# A nanobody against a CHRD domain

A phenylalanine sits on a strand of our target, a CHRD domain-containing protein from a Gemmatimonadota bacterium. Its ring belongs to a patch of strands and loops that mixes oily side chains with histidines and charged residues.

The target was this sequence: MASRYFLGNLLVLAVLAAACGDDETGPSEERFASVLSGAGEVPAVATSASGSASLKLRGSTMDVTVSVSNLGGAFAVHIHGPATTGQEADPVVGLPIADGVTSGTLASVTGATATSLRGLTVMKGTVSFDSALVLIRKGLAYINVHTEANPDGEIRGHIGKSATSNPDPPGGGGY

The binder began as this nanobody: QVQLVESGGGLVQPGRSLRLSCAASGYSLSRFALAWYRQAPGKQRELVASITSGGDADYADSVKGRFTISRDNGKNTVYLQMNSLKPEDTAVYYCNVMWSRYWGQGTQVTVSS

In silico complex, binder last:
Amino acid sequence: MASRYFLGNLLVLAVLAAACGDDETGPSEERFASVLSGAGEVPAVATSASGSASLKLRGSTMDVTVSVSNLGGAFAVHIHGPATTGQEADPVVGLPIADGVTSGTLASVTGATATSLRGLTVMKGTVSFDSALVLIRKGLAYINVHTEANPDGEIRGHIGKSATSNPDPPGGGGY
Amino acid sequence: QVQLVESGGGLVQPGRSLRLSCAASGYSLSRFALAWYRQAPGKQRELVASITSGGDADYADSVKGRFTISRDNGKNTVYLQMNSLKPEDTAVYYCNVMWSRYWGQGTQVTVSS
């Protein structure tokens, strides 16, 4: 409890001694988040739909969850790259999506690897999956949700590194 | 709603060629990556070839050098040129847009003497 609100911020704890049972550092796990909106599209899309994504990378393993609100007609959710904000790129990973979801979890995949994709699709098997992990780590990937009303994408968000929290507060508040 | 229609399959002898087409309606393909998959009886569907919106193509090892994926954005169509066909290329071939849940009905390719 207290460590999250008053002390837990310290990445540094990243300086801790090495092998002393420092479980808090799971240094192999990297967390990422994305805030999806019509304003993130290129060009921007007027929509009341919104979404968020949470990604965890551990070595060559990826978990990803995408949630939406007020979204209709989704037919594809992808990770795209290489691109920065304002650029467009082809998809490199397709996510399996739930039918009929307009609010709630649209896609959720746990434990995906290049050899066990867990329902993800990739352009070229192992090469494309591993390339997608590199793009995410370099900040060169985004999530896009394609709908029947907006086939080029209705809501989009860049994927950025997340410290230890939910993507809700992107700014850290004055730190 | 997006619809995809594959055509151009058929029965051919080994060593011959076929050209598959996939036409889309409901929206323009020009900004999407496109792919061809195939599924042989009793087997899982496998990726055969893909092409980015910018025209960069990639292929499964089993077809590299024999198959060519291409796109004609003016006709809203993606193609698969299949040369030097072998019996193991026998399958239903499907096109897919941006790895979406939308698939066409497929077109049968049978390579047999």

Every structure and verdict on binding here was computed, and none was checked by experiment. Residues are numbered sequentially along each chain, without an antibody numbering scheme. A script chose the replacements, and each design was compared with the baseline, the best sequence up to that point.

## The binder's three CDR loops

We began with a baseline that had no reliable pose on the target. Following R101Y, in the binder's CDR3, predicted binding was reduced. A neutral ring had replaced a flexible positive chain, but neither version docked convincingly, so no contact could explain the loss.

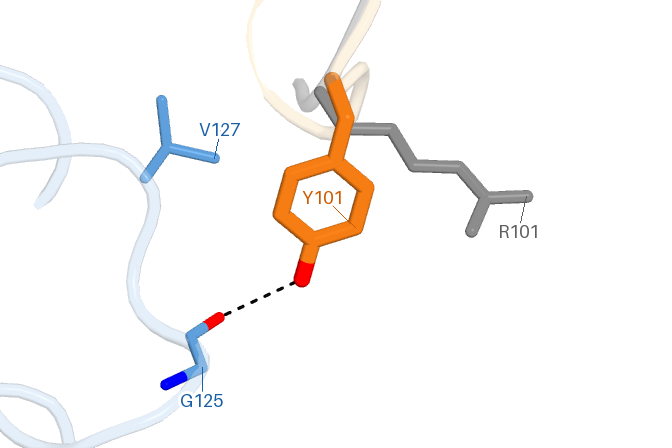
R101Y near target G125 and V127, with the old binder laid onto the new pose; in close-ups the old side chain is gray, the new one orange and target residues blue. Only one of the repeated predictions is pictured each time, with dashes for its possible hydrogen bonds; the description keeps to bonds found in a majority of the models.

As far as predicted binding went, R101P was detrimental. Proline stiffens a loop and lacks a backbone NH, though without a trustworthy pose we could not say whether either mattered.

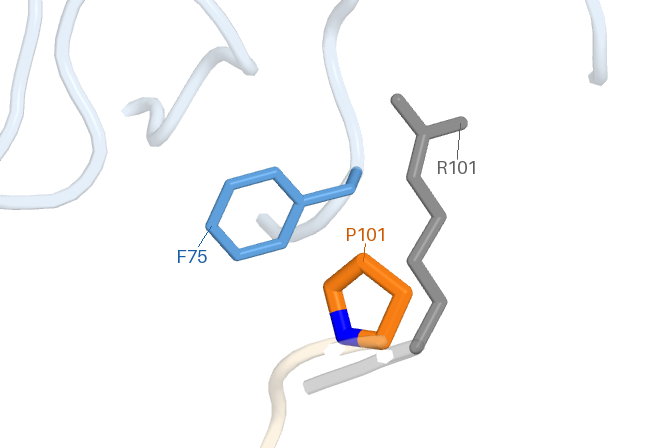
R101P near target F75, with the old binder laid onto the new pose.

The sequence containing Y27P in CDR1 and S100M in CDR3 was predicted to bind more loosely. Its placement stayed uncertain, and the effects of the rigid proline and longer methionine could not be separated.

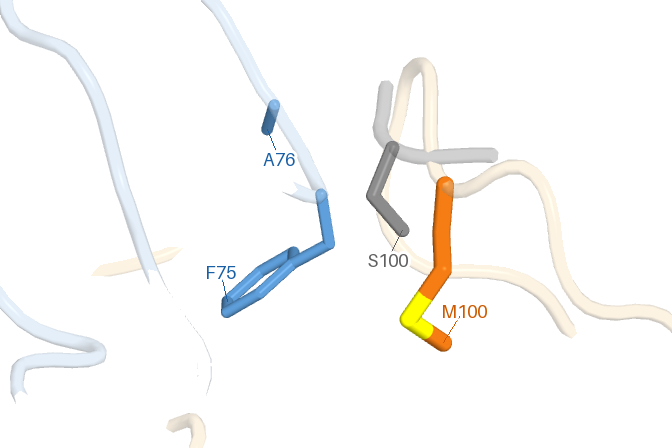
S100M near target F75 and A76.

Following R31D, computed binding was weakened. This reversed a charge in CDR1, but no dependable contacts linked that to the result.

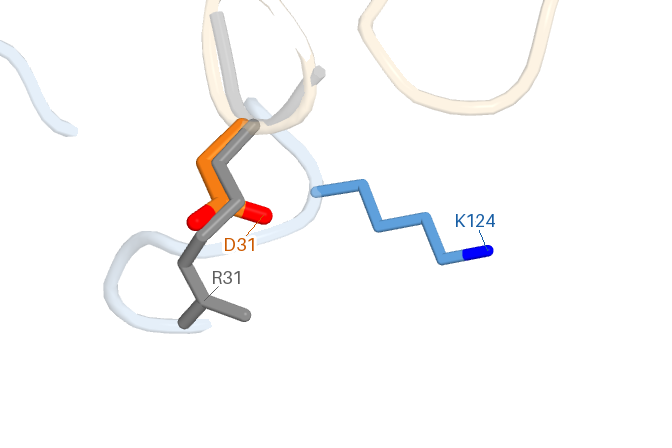
R31D near target K124, with the old binder laid onto the new pose.

For modelled binding, Y27M was unfavorable. Trading the CDR1 ring for a flexible hydrophobic chain left the pose unresolved.

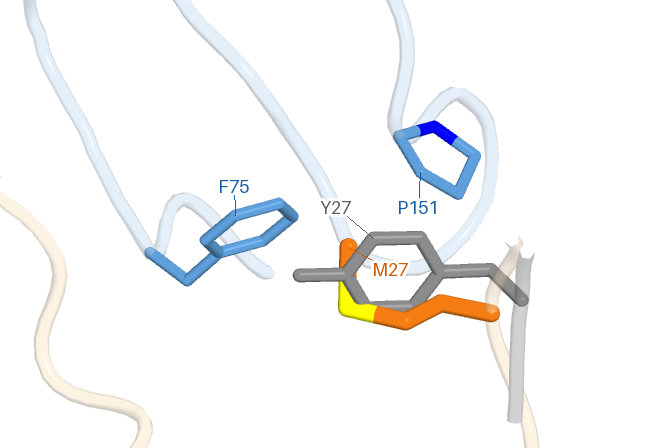
Y27M near target F75 and P151.

The sequence containing T52R in CDR2 and R101L in CDR3 was expected to bind about as tightly as the baseline. In effect, a positive charge moved between loops, and still no clear interface emerged.

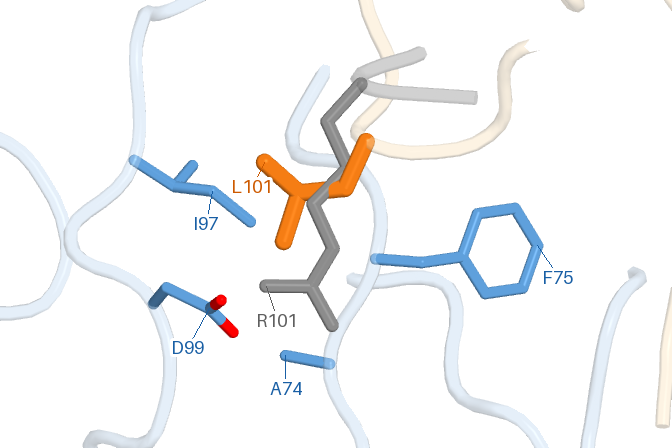
R101L near target A74, F75, I97 and D99.

Following F32L in CDR1 and S53G in CDR2, predicted binding was essentially unaltered. Both side chains shrank, and the docking remained doubtful.

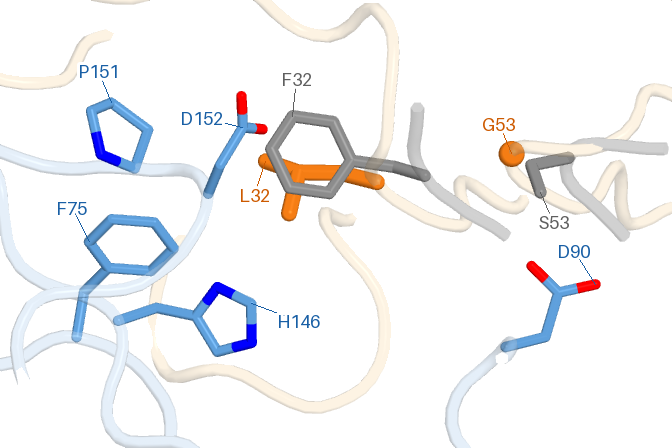
F32L and S53G near target F75, D90, H146, P151 and D152.

As for computed binding, R101W was detrimental. The large indole gave no credible pose to interpret, and the starting sequence remained our baseline.

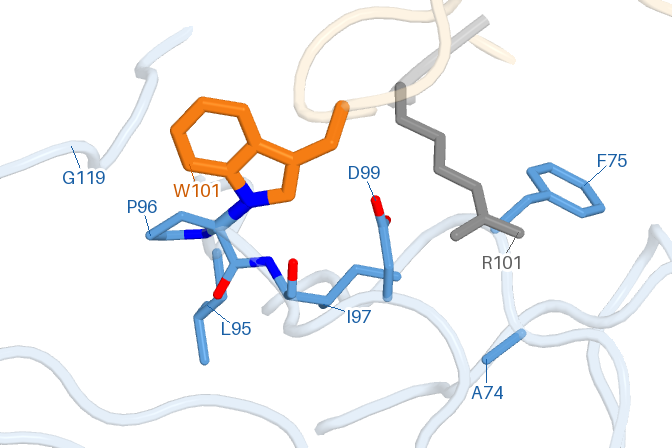
R101W near target A74, F75, I97 and D99.

## CDR3 and the target's strands

The sequence containing Y27L and W99M was predicted to bind more tightly, and it became the baseline. Now we had a pose we could read. The binder's L27 rested against P151 in a target loop. Its M99 made a backbone hydrogen bond to target H78 and nestled among H78, P91, V92, V93, G94, T121, V122 and M123.

Methionine can bend to follow a largely nonpolar surface, so it plausibly fitted where rigid tryptophan had not. The replacements arrived together, however, and neither could take sole credit.

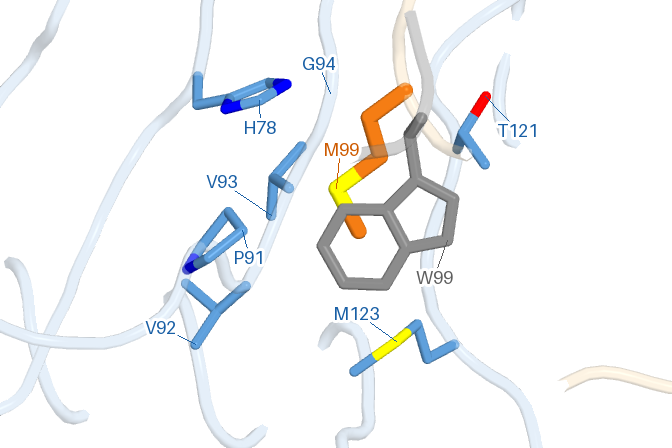
W99M among target H78, P91, V92, V93, G94, T121 and M123.

Following S53G and R101N, modelled binding was about the same, and the baseline stayed. Removing the CDR2 serine cost a hydrogen bond to target D90, and the binder's R31 lost its salt bridge with target E88. N101 gave up arginine's hydrogen bond to the target's A74 backbone but kept both the backbone pairing and the packing with F75. It also touched target I97 and hydrogen-bonded to D99, so gains and losses may have cancelled.

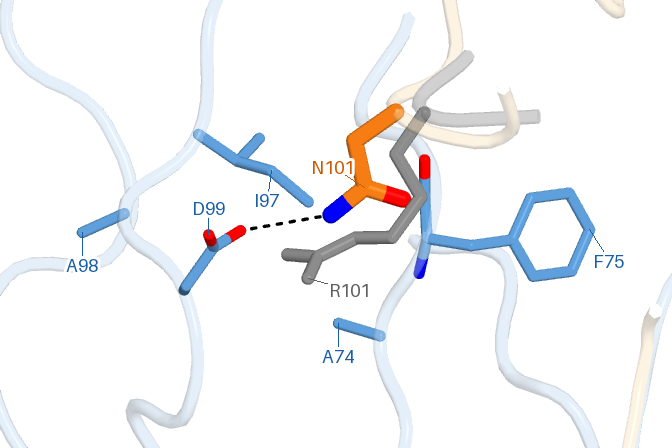
R101N near target A74, F75, I97 and D99.

For predicted binding, R101Y on this baseline was severely detrimental. Arginine had been held against target A74 and F75, whereas with tyrosine the pose became unreliable altogether. Perhaps a broad ring could not be accommodated while the two backbones stayed paired.

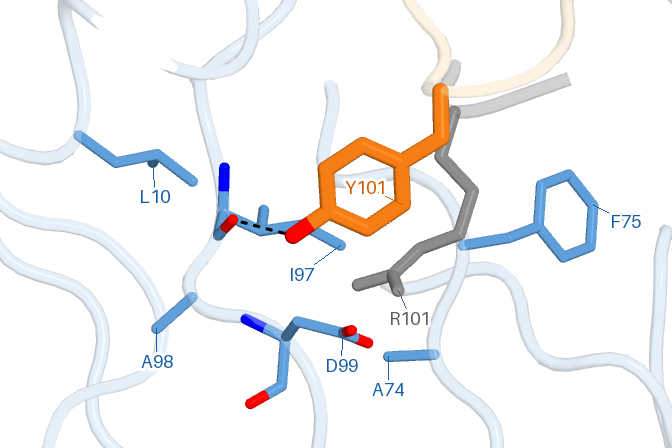
R101Y near target A74, F75, I97 and D99.

The sequence containing M98F was predicted to bind far more tightly, and we carried it forward. In CDR3, methionine had touched only target M123, while phenylalanine reached T121 as well. The binder's F32 also settled against target P151. The flat ring probably covered this stretch of target loop more fully and may have steadied the whole pose.

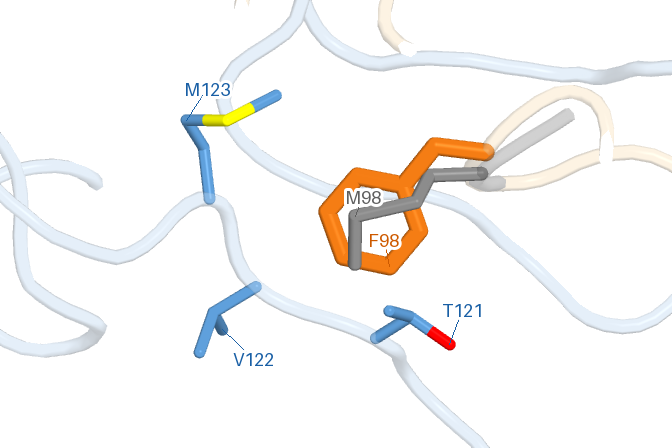
M98F beside target T121, V122 and M123.

Following M99F, computed binding was sharply reduced. Of methionine's broad seat on the target, the ring retained only G94 and T121. The backbone hydrogen bond to H78 passed to the binder's F98, while its S50 met target M123 and its S53 made a backbone hydrogen bond to D90. Those gains did not compensate. The same replacement that had helped next door apparently forced a rearrangement here, which suggested that position 99 needed a slender, flexible chain.

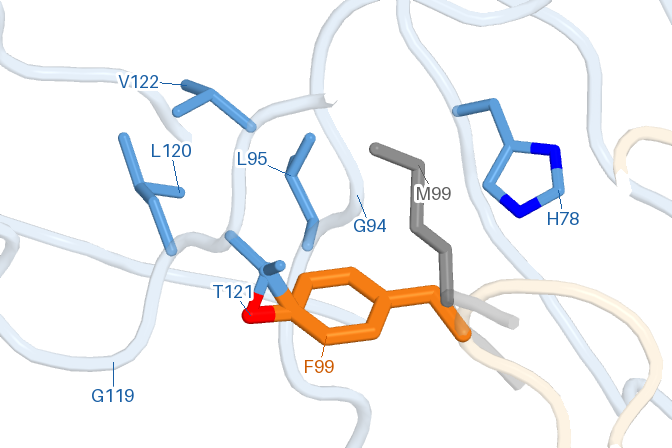
M99F near target H78, G94, T121 and V122.

## Around the target's F75, M123 and K124

As far as modelled binding went, F32Y with Y102V was harmful. The binder's F32 had lain against target F75 and P151, and tyrosine exchanged that packing for hydrogen bonds to H146 and the P151 backbone. In CDR3, V102 still touched F75, as tyrosine had. New hydrogen bonds may have been poor payment for lost nonpolar contact, although the smaller valine could also have been responsible.

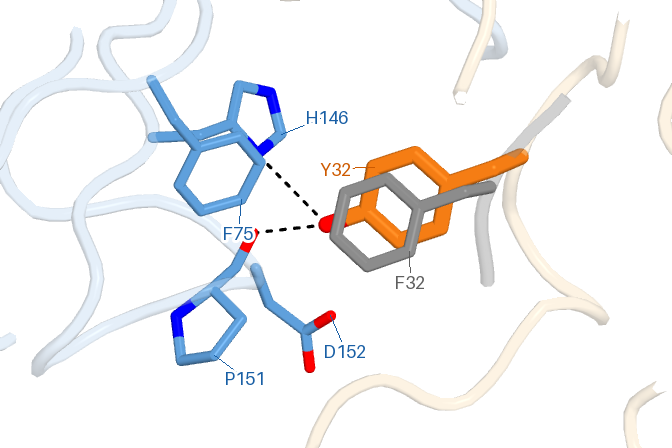
F32Y near target F75, H146, P151 and D152.

The sequence containing D58N and Y102I was expected to bind more tightly and became the baseline. CDR2 position 58 lost its negative charge but stayed against target K124, and position 102 stayed against F75. Isoleucine offers an aromatic ring a compact, oily partner, but the unchanged contacts neither explained the gain nor showed which replacement produced it.

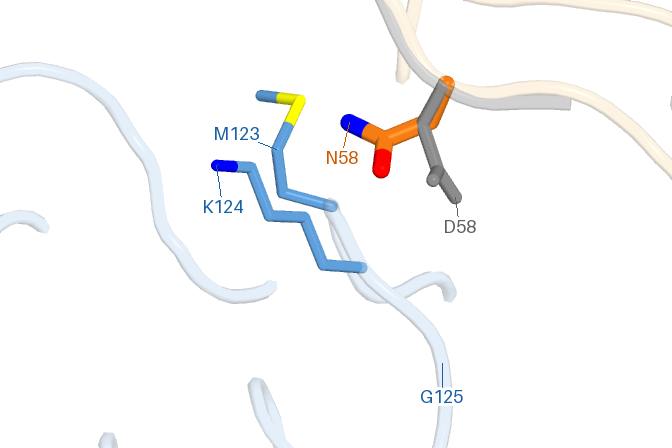
D58N near target M123, K124 and G125.

Following F98M, predicted binding was reduced. This reversal kept contact with target M123 but lost T121, and the binder's F32 left P151. A new backbone hydrogen bond between binder V2 and target E148 did not make up the difference. We had now seen the ring at 98 favored in both directions.

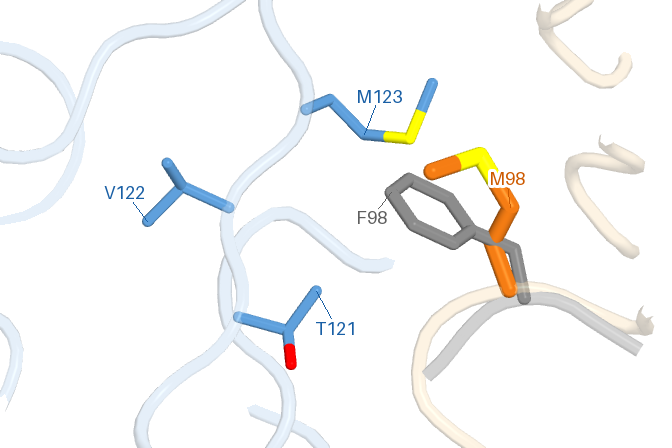
F98M beside target T121, V122 and M123.

In terms of computed binding, R101I was beneficial, and it joined the baseline. By this stage arginine formed a salt bridge with target D99. Isoleucine gave that up, yet preserved the backbone pairing with F75 and the packing against F75, I97 and D99. An exposed salt bridge often earns little in water, and a compact hydrophobic chain likely suited F75 and I97 better than either a long charged one or a bulky ring.

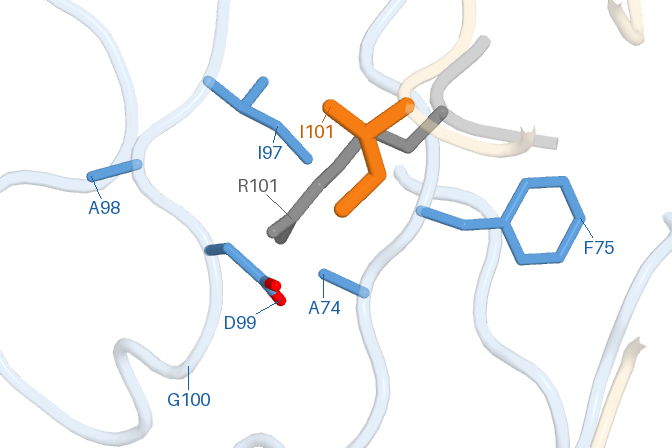
R101I near target A74, F75, I97 and D99.

The sequence containing N58L and F98W was predicted to bind more loosely, so the baseline stood. Leucine pressed on target K124, which asparagine had by then only grazed, and tryptophan met the same T121 and M123 as phenylalanine. The indole may have been oversized, or leucine a poor neighbor for lysine, but the contacts did not settle it.

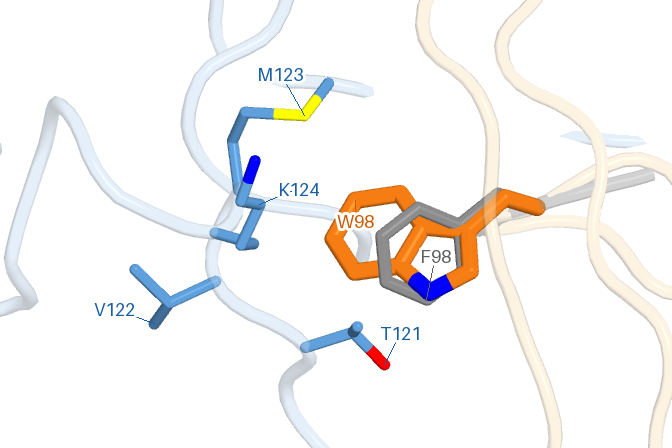
F98W beside target T121, V122, M123 and K124.

## The whole interface

The best design carried Y27L, D58N, M98F, W99M, R101I and Y102I. It had a confidently modelled interface and was predicted to bind far better than the start.

Its sequence was: QVQLVESGGGLVQPGRSLRLSCAASGLSLSRFALAWYRQAPGKQRELVASITSGGDANYADSVKGRFTISRDNGKNTVYLQMNSLKPEDTAVYYCNVFMSIIWGQGTQVTVSS

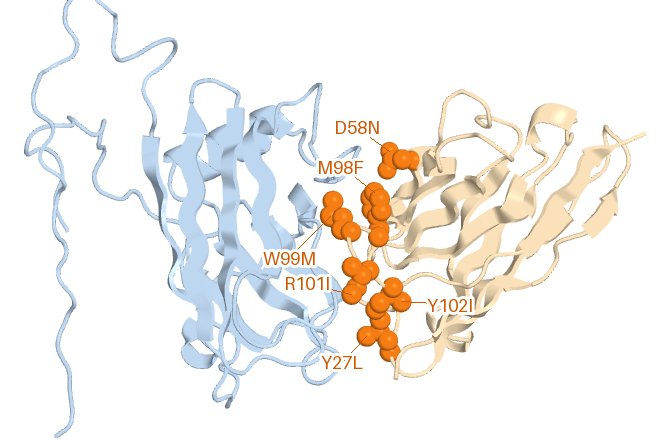
The final complex, with the target pale blue, the binder pale orange and side chains that differ from the start as orange spheres.

So what did this target want? The predictions favored a hydrophobic CDR3 anchored by backbone hydrogen bonds. That meant phenylalanine at 98 against target T121 and M123, and flexible methionine at 99, bonded to H78 and spread over V93, G94 and T121 through M123. It also meant isoleucine at 101, paired with the target's F75 backbone and touching I97.

The binder's F32, S100 and I102 completed the packing around target F75. At the edges, binder L27 and F32 met P151, V2 met E148, A33 met M123, and R31 formed a salt bridge with D152. These supporting positions, like N58, were less well established individually.

The predictions argued against large aromatic rings at 99 and 101 and against methionine at 98. Tyrosine at 32, valine at 102, leucine at 58 and tryptophan at 98 were disfavored only in pairs. Overall, close nonpolar fit appeared to count for more than extra hydrogen bonds or salt bridges.